# Designing a minibinder against an actinomycete metallohydrolase

How can one small protein cover oily side chains while also satisfying the polar groups scattered among them? That is the problem posed by this site on a TIGR04338 family metallohydrolase from Actinomycetes, where helices meet proline- and glycine-containing loops. Burying nonpolar surface generally pays, but stripping water from a polar group has a cost unless a new partner takes its place.

The target sequence is: MTERDSQRSALYAAERLVHNVFERASAGSGALTIAGTSMTLPPEARFGSVESVRSYVDSVLALTTVASKFPRAQVPVSVRTRRGQRQAHYEYNPAGGAGVIAVPVADDRWAMRELVVLHELAHHLSPGSAMDKHGPQFAGTLIDLVGLVLGPEAALVYRVTFGDSGIEVA

The starting binder, a helical protein of 82 residues, is: MVREELKEKIAEFLEENEDKFDREDYRRLKSLAEEVIESGDDKELWQLLFLLRQLFQEVSKSRKSGELMEEISELFWEALNR

This is the structural model for those sequences.
Amino acid sequence: MTERDSQRSALYAAERLVHNVFERASAGSGALTIAGTSMTLPPEARFGSVESVRSYVDSVLALTTVASKFPRAQVPVSVRTRRGQRQAHYEYNPAGGAGVIAVPVADDRWAMRELVVLHELAHHLSPGSAMDKHGPQFAGTLIDLVGLVLGPEAALVYRVTFGDSGIEVA
Amino acid sequence: MVREELKEKIAEFLEENEDKFDREDYRRLKSLAEEVIESGDDKELWQLLFLLRQLFQEVSKSRKSGELMEEISELFWEALNR
């Protein structure tokens, strides 16, 4: 076992590049070219409330394709707010019970991105231990989840960007 | 709870865009939309939006994808800022 979470910084940097790709696509027709491939990205959801995030999380875990791909989709996830932090995170339950997605609270212009919520769901769904936070299994789980929820073009954007950034994917 | 304003926008979207989907896809969208309008259930709203996004991907491979993308994005924006 190599050092735990050794690719965390690189993965977040690569993810920012992916987020920028989605931002540019959503400002236009969704059309883009990546790695010589022309594609159209779907709209990305943005959540105006914690209640919307909870509803979304439950709906994703209930998708037949997600439930059949990821055994941990059967493990419930709750969503709570966090104060004093700007990033969402996932809290693994070492007792094997429900996980928690904690989302930051902003003022009345709060808008959580779907891709950020999917990042936390990928922690929940990852077959690795709580110690493989941003390792190859997490990266693979995130890409697979994005593919199931947003479609194969979205997954390709992640796969190419992660590859170009040196992210190990299992 | 799905707001009444959003239910009206969903119905309007389907009525205005029937010709942009093939017949079978439109029937699926309409059936789910009717369920969302009747129930007001957020889970059914997400199922409708997931289906619409999937169908958008299939339609977006046509030459007219940019026009439909704009209309779908507006619906998603209205649906997801609740």

All structures and outcomes here are computational predictions, plausible but not measured in any experiment. Each design makes replacements in the binder that is the current lead and is compared with it.

## 1. What does R53L do in the binder's third helix?

It is expected to hurt badly. Binder Arg53 lies against target Pro42 and Leu150, hydrogen-bonds to the backbone of Pro43 and Val149, and forms a salt bridge with Glu114. With leucine, the model cannot place the binder reliably, probably because a hydrocarbon side chain satisfies none of those polar partners.

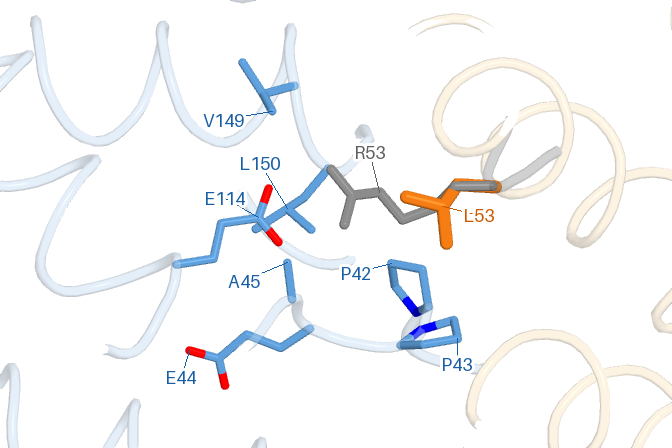
R53L, overlaid on the earlier pose near target Pro43, Glu114 and Val149, with the old side chain gray, the new one orange and target residues blue. These views use one predicted model apiece and draw its polar contacts as dashes; a bond that most other predictions lack is treated as absent in the text.

## 2. How does E70R fare in the fourth helix?

The calculation strongly favors it, and it becomes the current lead. Binder Glu70 has no lasting target contact, whereas arginine rests against target Pro43. Elsewhere, binder Phe50 gains target Val149 and binder Lys61 pairs with target Glu153, though binder Phe56, Ser60 and Leu80 lose contacts. The benefit may come from the new packing, the removal of a negative charge, or both.

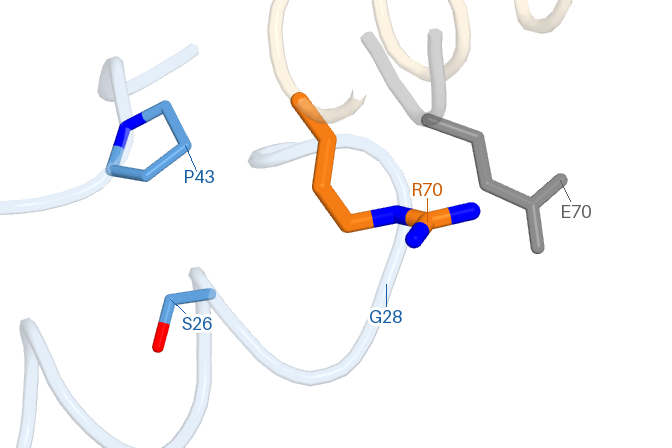
E70R beside target Ser26, Gly28 and Pro43.

## 3. What happens with K43R, R53K and R82I together?

This design is computed to be very unfavorable. Binder Lys53 keeps the salt bridge to target Glu114 but misses the hydrogen bond to Val149. Binder position 43 loses its hold on target Ser59, and position 82 its backbone hydrogen bond to target Ser49. Even keeping the charges at 43 and 53 leaves bonds unmade, although the blame cannot be assigned to one replacement.

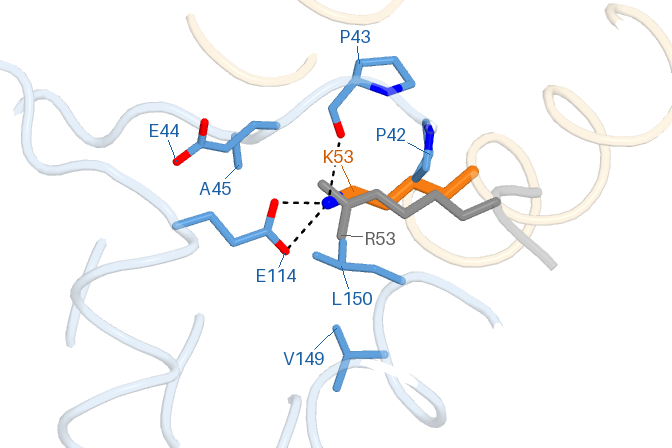
R53K near target Pro43, Glu114 and Val149.

## 4. What comes of E18K, Q57N and M69F?

The combination is expected to help, and all three pass into the current lead. Binder Asn57 hydrogen-bonds to the backbone of target Leu150, where glutamine lay against Pro152 and Glu153. Binder Phe69 covers target Pro42 and Pro43, while methionine only grazed Pro43. Position 18 stays off the interface. Aromatic rings stack well on proline, but either new interaction could explain the gain.

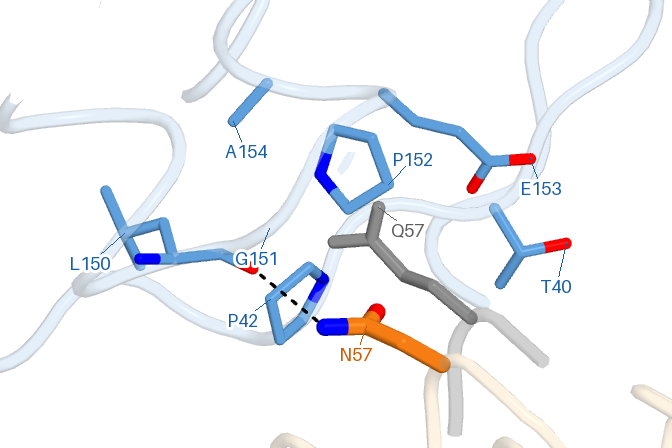
Q57N with target Leu150, Pro152 and Glu153.

## 5. What is the effect of L80K near the binder's end?

It is strongly disfavored by the calculation. Binder Leu80 only brushes target Ser52, and lysine brushes Ser52 and Ser55, which explains little. Binder Trp77 does lose target Pro43, and binder Lys43 its packing on target Ser59, so the charged side chain may disturb the binder's seating.

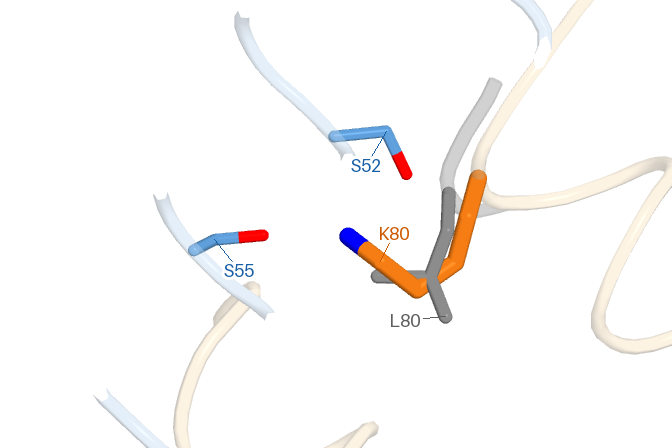
L80K next to target Ser52 and Ser55.

## 6. How do R53H and K61R perform as a pair?

They are expected to hurt considerably. Binder His53 still reaches target Leu150 and the Pro43 backbone, but loses Val149 and Glu114. Binder Arg61 keeps the salt bridge to target Glu153 while leaving Thr40. The shorter, mostly neutral histidine is the likelier cause, though it is not tested alone.

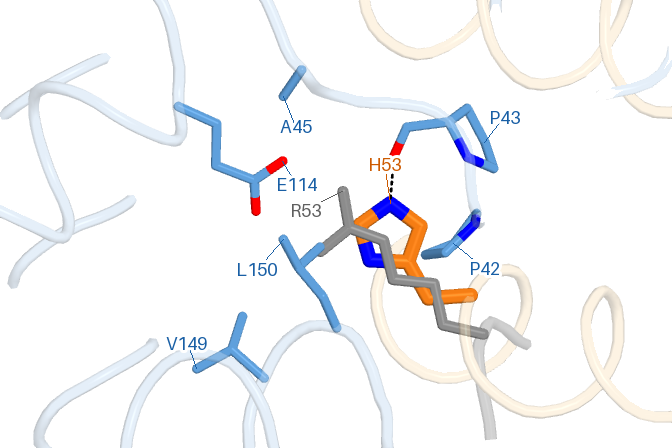
R53H among target Pro43, Glu114, Val149 and Leu150.

## 7. What follows from W46N with R70V?

The result is computed to be highly unfavorable. Binder Trp46 spreads across target Ala45, Phe47, Ser55, Tyr56 and Ser59; asparagine hydrogen-bonds to the serines but abandons the rest. Binder Val70 touches target Ser29 and cannot make the backbone hydrogen bonds to Ser26 and Gly28 that Arg70 forms in the current lead. Either loss could matter.

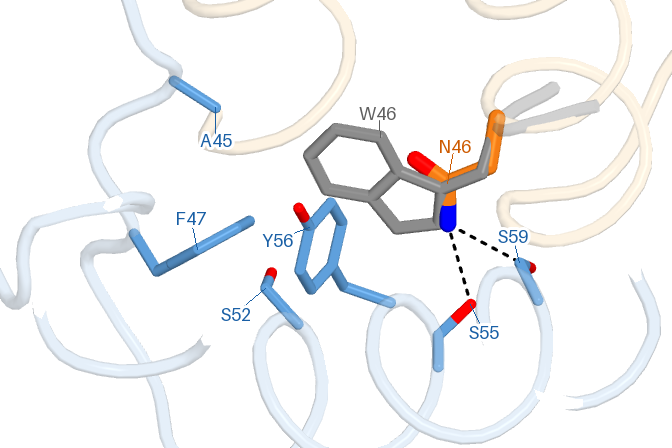
W46N facing target Phe47, Ser55, Tyr56 and Ser59.

## 8. What does K30R do in the second helix?

The calculation is essentially indifferent. Neither lysine nor arginine at binder position 30 holds a target contact, and the charge is unchanged.

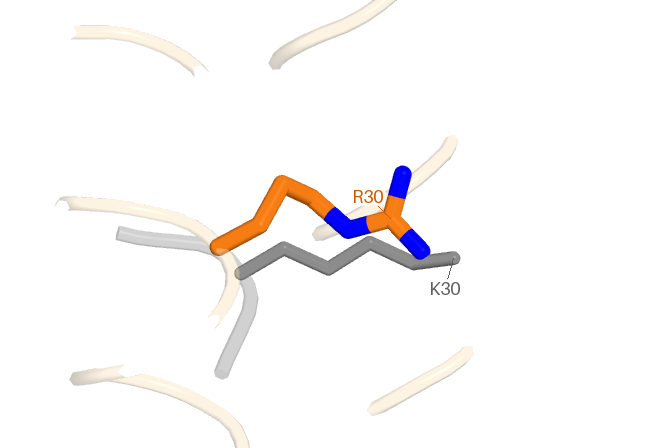
K30R, with no target residue close enough to draw.

## 9. How does a design with M1G and G66V compare?

It is favored by the calculation and becomes the current lead. Binder Gly66 merely skims target Ser29, whereas valine packs against Thr40. Binder Arg53 also regains target Pro42, although the salt bridge from binder Lys61 to target Glu153 disappears. Position 1 makes no steady contact, so the added nonpolar packing at 66 is a plausible, unproven cause.

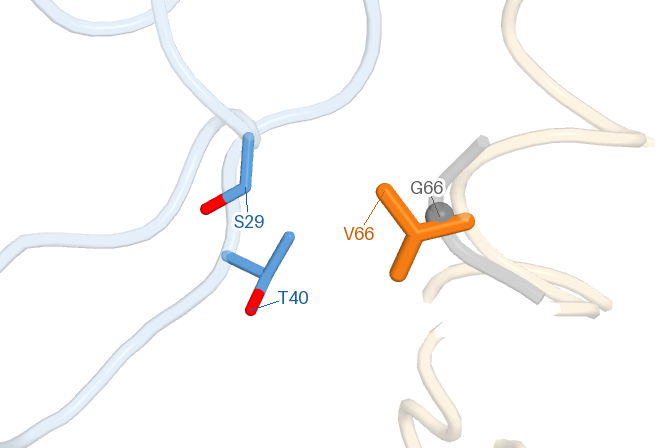
G66V near target Ser29 and Thr40.

## 10. What does R70Q change?

It is expected to make little difference, and arginine stays. Binder Gln70 trades the backbone hydrogen bonds with target Ser26 and Gly28 for packing on Ser29 and Pro43. A positive charge thus seems optional here, and the earlier gain may owe much to removing glutamate.

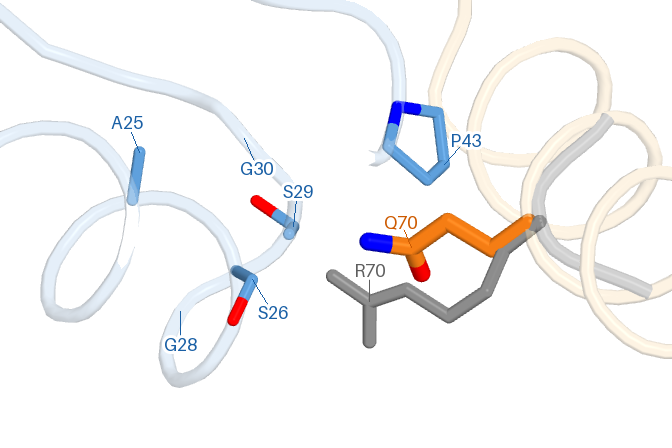
R70Q with target Ser26, Gly28, Ser29 and Pro43.

## 11. How do the neighboring replacements W46F and Q47Y fare?

Together they are computed to be unfavorable. Binder Phe46 keeps most of tryptophan's footprint but loses target Ala45 and, lacking a ring NH, the hydrogen bond to Ser55. Binder Gln47 lightly touches target Ser59 and Ala62, while tyrosine finds no steady partner. The smaller ring at 46 may be responsible, but the effects are not separated.

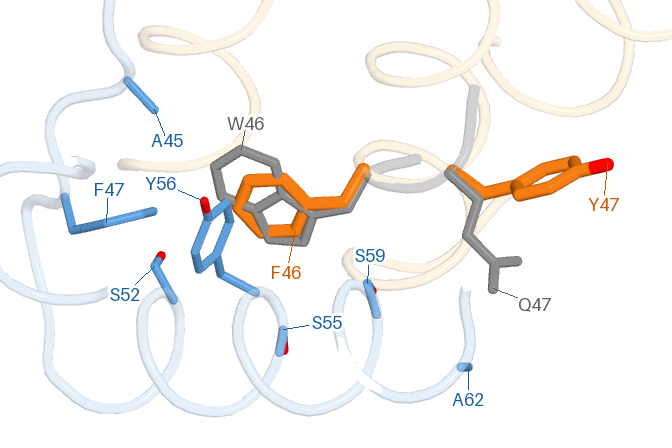
W46F and Q47Y by target Ala45, Ser55, Ser59 and Ala62.

## 12. What happens when E5R accompanies W77F?

The design is computed to be about neutral. Binder Phe77 covers target Pro43, Glu44 and Ala45 as tryptophan does, suggesting that the smaller ring suffices. Position 5, in the first helix, is off the interface either way.

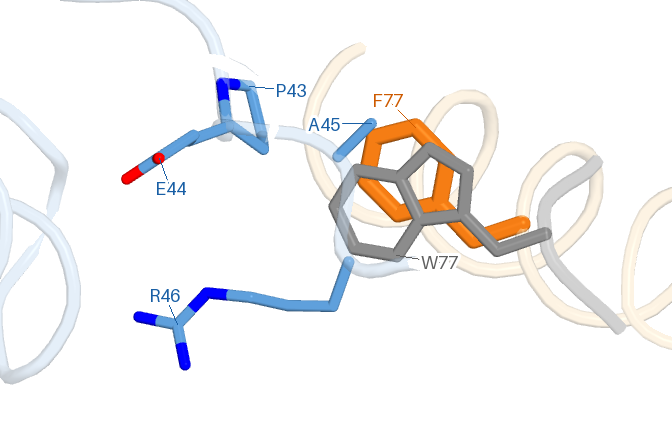
W77F against target Pro43, Glu44 and Ala45.

## 13. What do D42N, E58G and S65T do together?

They are expected neither to help nor to hurt appreciably. Binder Asp42 grazes target Ser55, and asparagine adds only a glancing touch on Ser59. Positions 58 and 65 have no stable target contacts before or after.

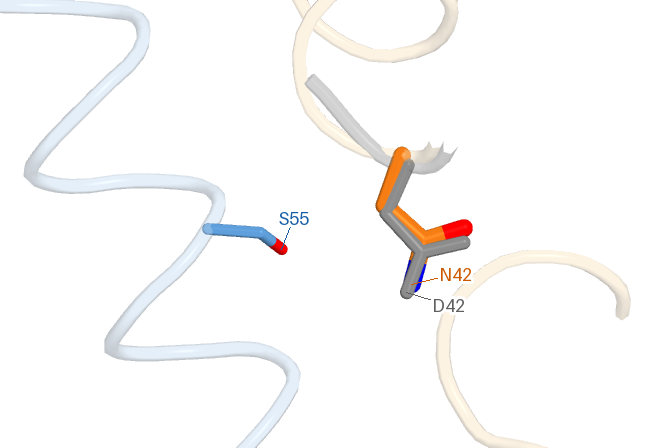
D42N near target Ser55.

## 14. What about K30R, L49Y and L51G?

The calculation shows no clear preference. Binder Tyr49 just reaches target Pro43, which leucine does not, while positions 30 and 51 stay out of contact. Binder Arg70 gains target Ala25 and Ser29 as binder Val66 loses Thr40, and these shifts may offset each other.

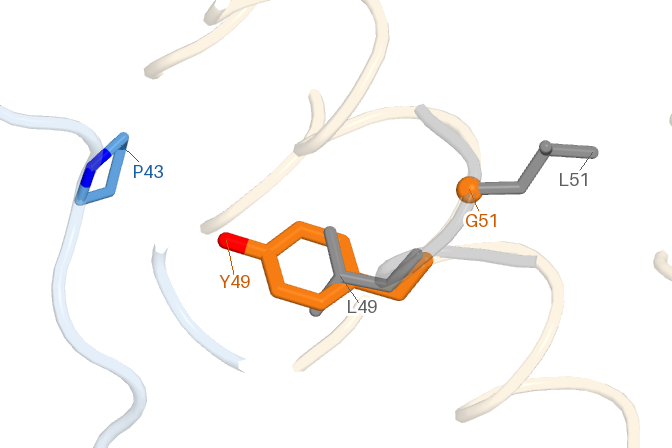
L49Y and L51G, with target Pro43.

## 15. How does E44Q combine with L49Y and W77F?

Again, little change is expected. Binder position 44 has no steady partner, and Tyr49 only skims target Pro43. Binder Phe77 slips off that proline this time but keeps target Glu44 and Ala45, which appears to be enough.

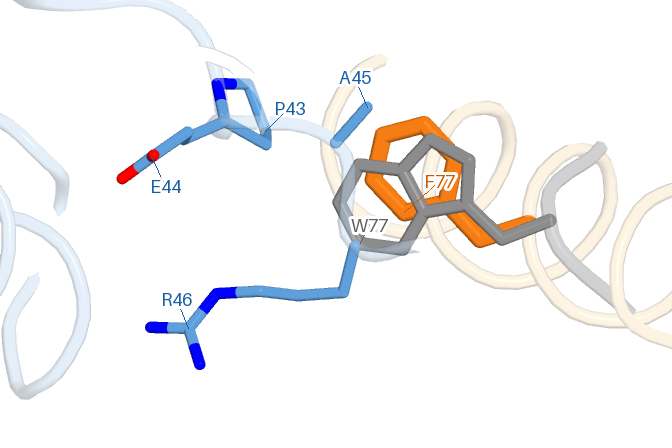
W77F beside target Pro43, Glu44 and Ala45.

## 16. What is the effect of R23K?

This replacement is computed to be roughly neutral. Binder position 23, in the second helix, makes no lasting target contact with either side chain. Binder Gln47 picks up contact with target Ser59, without evident benefit.

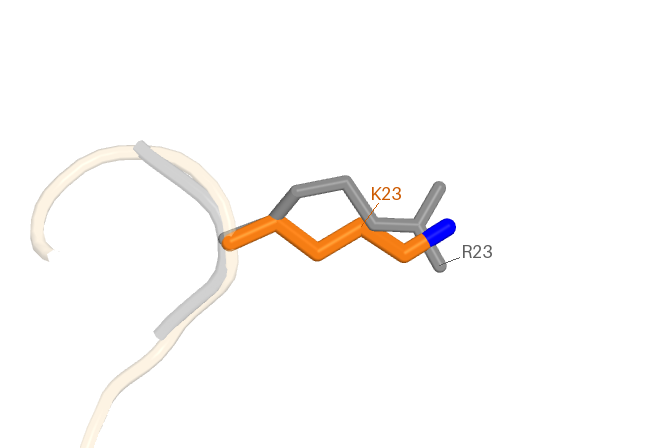
R23K, with no target residue within drawing range.

## 17. What does R53M do?

The calculation disfavors it heavily, and the model finds no dependable binding arrangement. Methionine is long and flexible, but cannot replace arginine's bonds to target Glu114 and the backbone of Pro43 and Val149. Read alongside the leucine, lysine and histidine designs, this suggests that the site needs both arginine's charge and its branched hydrogen-bonding tip.

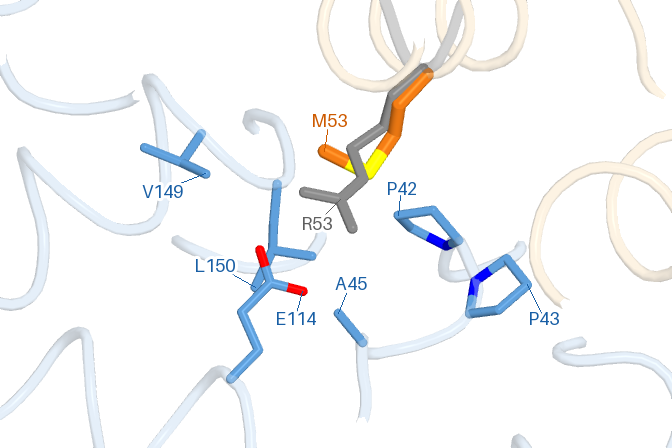
R53M overlaid on the earlier pose, with target Pro43, Glu114 and Val149.

## 18. What comes of F50A, L80A and N81W?

This design is expected to hurt severely. Binder Phe50 covers target Tyr56, Ser59, Val60, Leu63 and Val149, of which alanine retains only Leu63. Binder Trp81 packs along target Arg46, Phe47, Gly48 and Ser52 but gives up asparagine's hydrogen bonds to Gly48 and Ser52. Binder position 80 still only grazes Ser52. Uncovering the hydrophobic patch is probably costly, though the other replacements may contribute.

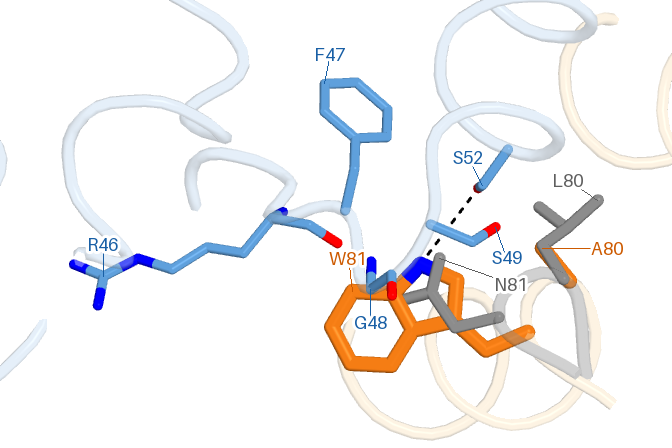
N81W and L80A near target Arg46, Phe47, Gly48 and Ser52.

## Which design comes out best?

Design 9 does, carrying M1G, E18K, Q57N, G66V, M69F and E70R. It is strongly favored over the start, and its interface is predicted with confidence.

Its sequence is: GVREELKEKIAEFLEENKDKFDREDYRRLKSLAEEVIESGDDKELWQLLFLLRQLFNEVSKSRKSVELFREISELFWEALNR

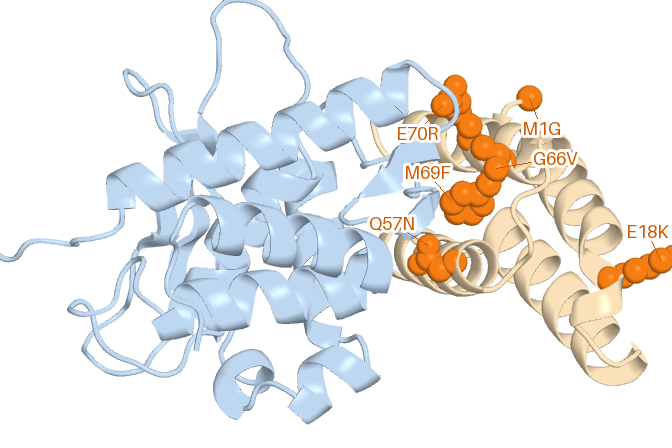
The final complex, with the target pale blue, the binder pale orange and side chains that differ from the start as orange spheres.

## What does this target want from a binder?

Above all, the predictions favor arginine at binder position 53, linking target Glu114 with the backbone of Pro43 and Val149. Nearby they favor large aromatics: binder Trp46 over target Phe47 and Tyr56, bonded to Ser55, and binder Phe50 on target Val60, Leu63 and Val149. Support for these two comes from combined replacements.

Along the target's stretch from Thr40 to Ala45, the best model places nonpolar side chains: binder Phe56, Val66, Phe69 and Trp77, the last interchangeable with phenylalanine. Binder Lys43, Asn57 and Asn81 add hydrogen bonds, and position 70 accepts arginine or glutamine.

The predictions argue against replacing Arg53, shrinking the rings at 46 and 50, and placing glutamate at 70 or lysine at 80. Replacements confined to positions away from the interface are expected to offer little.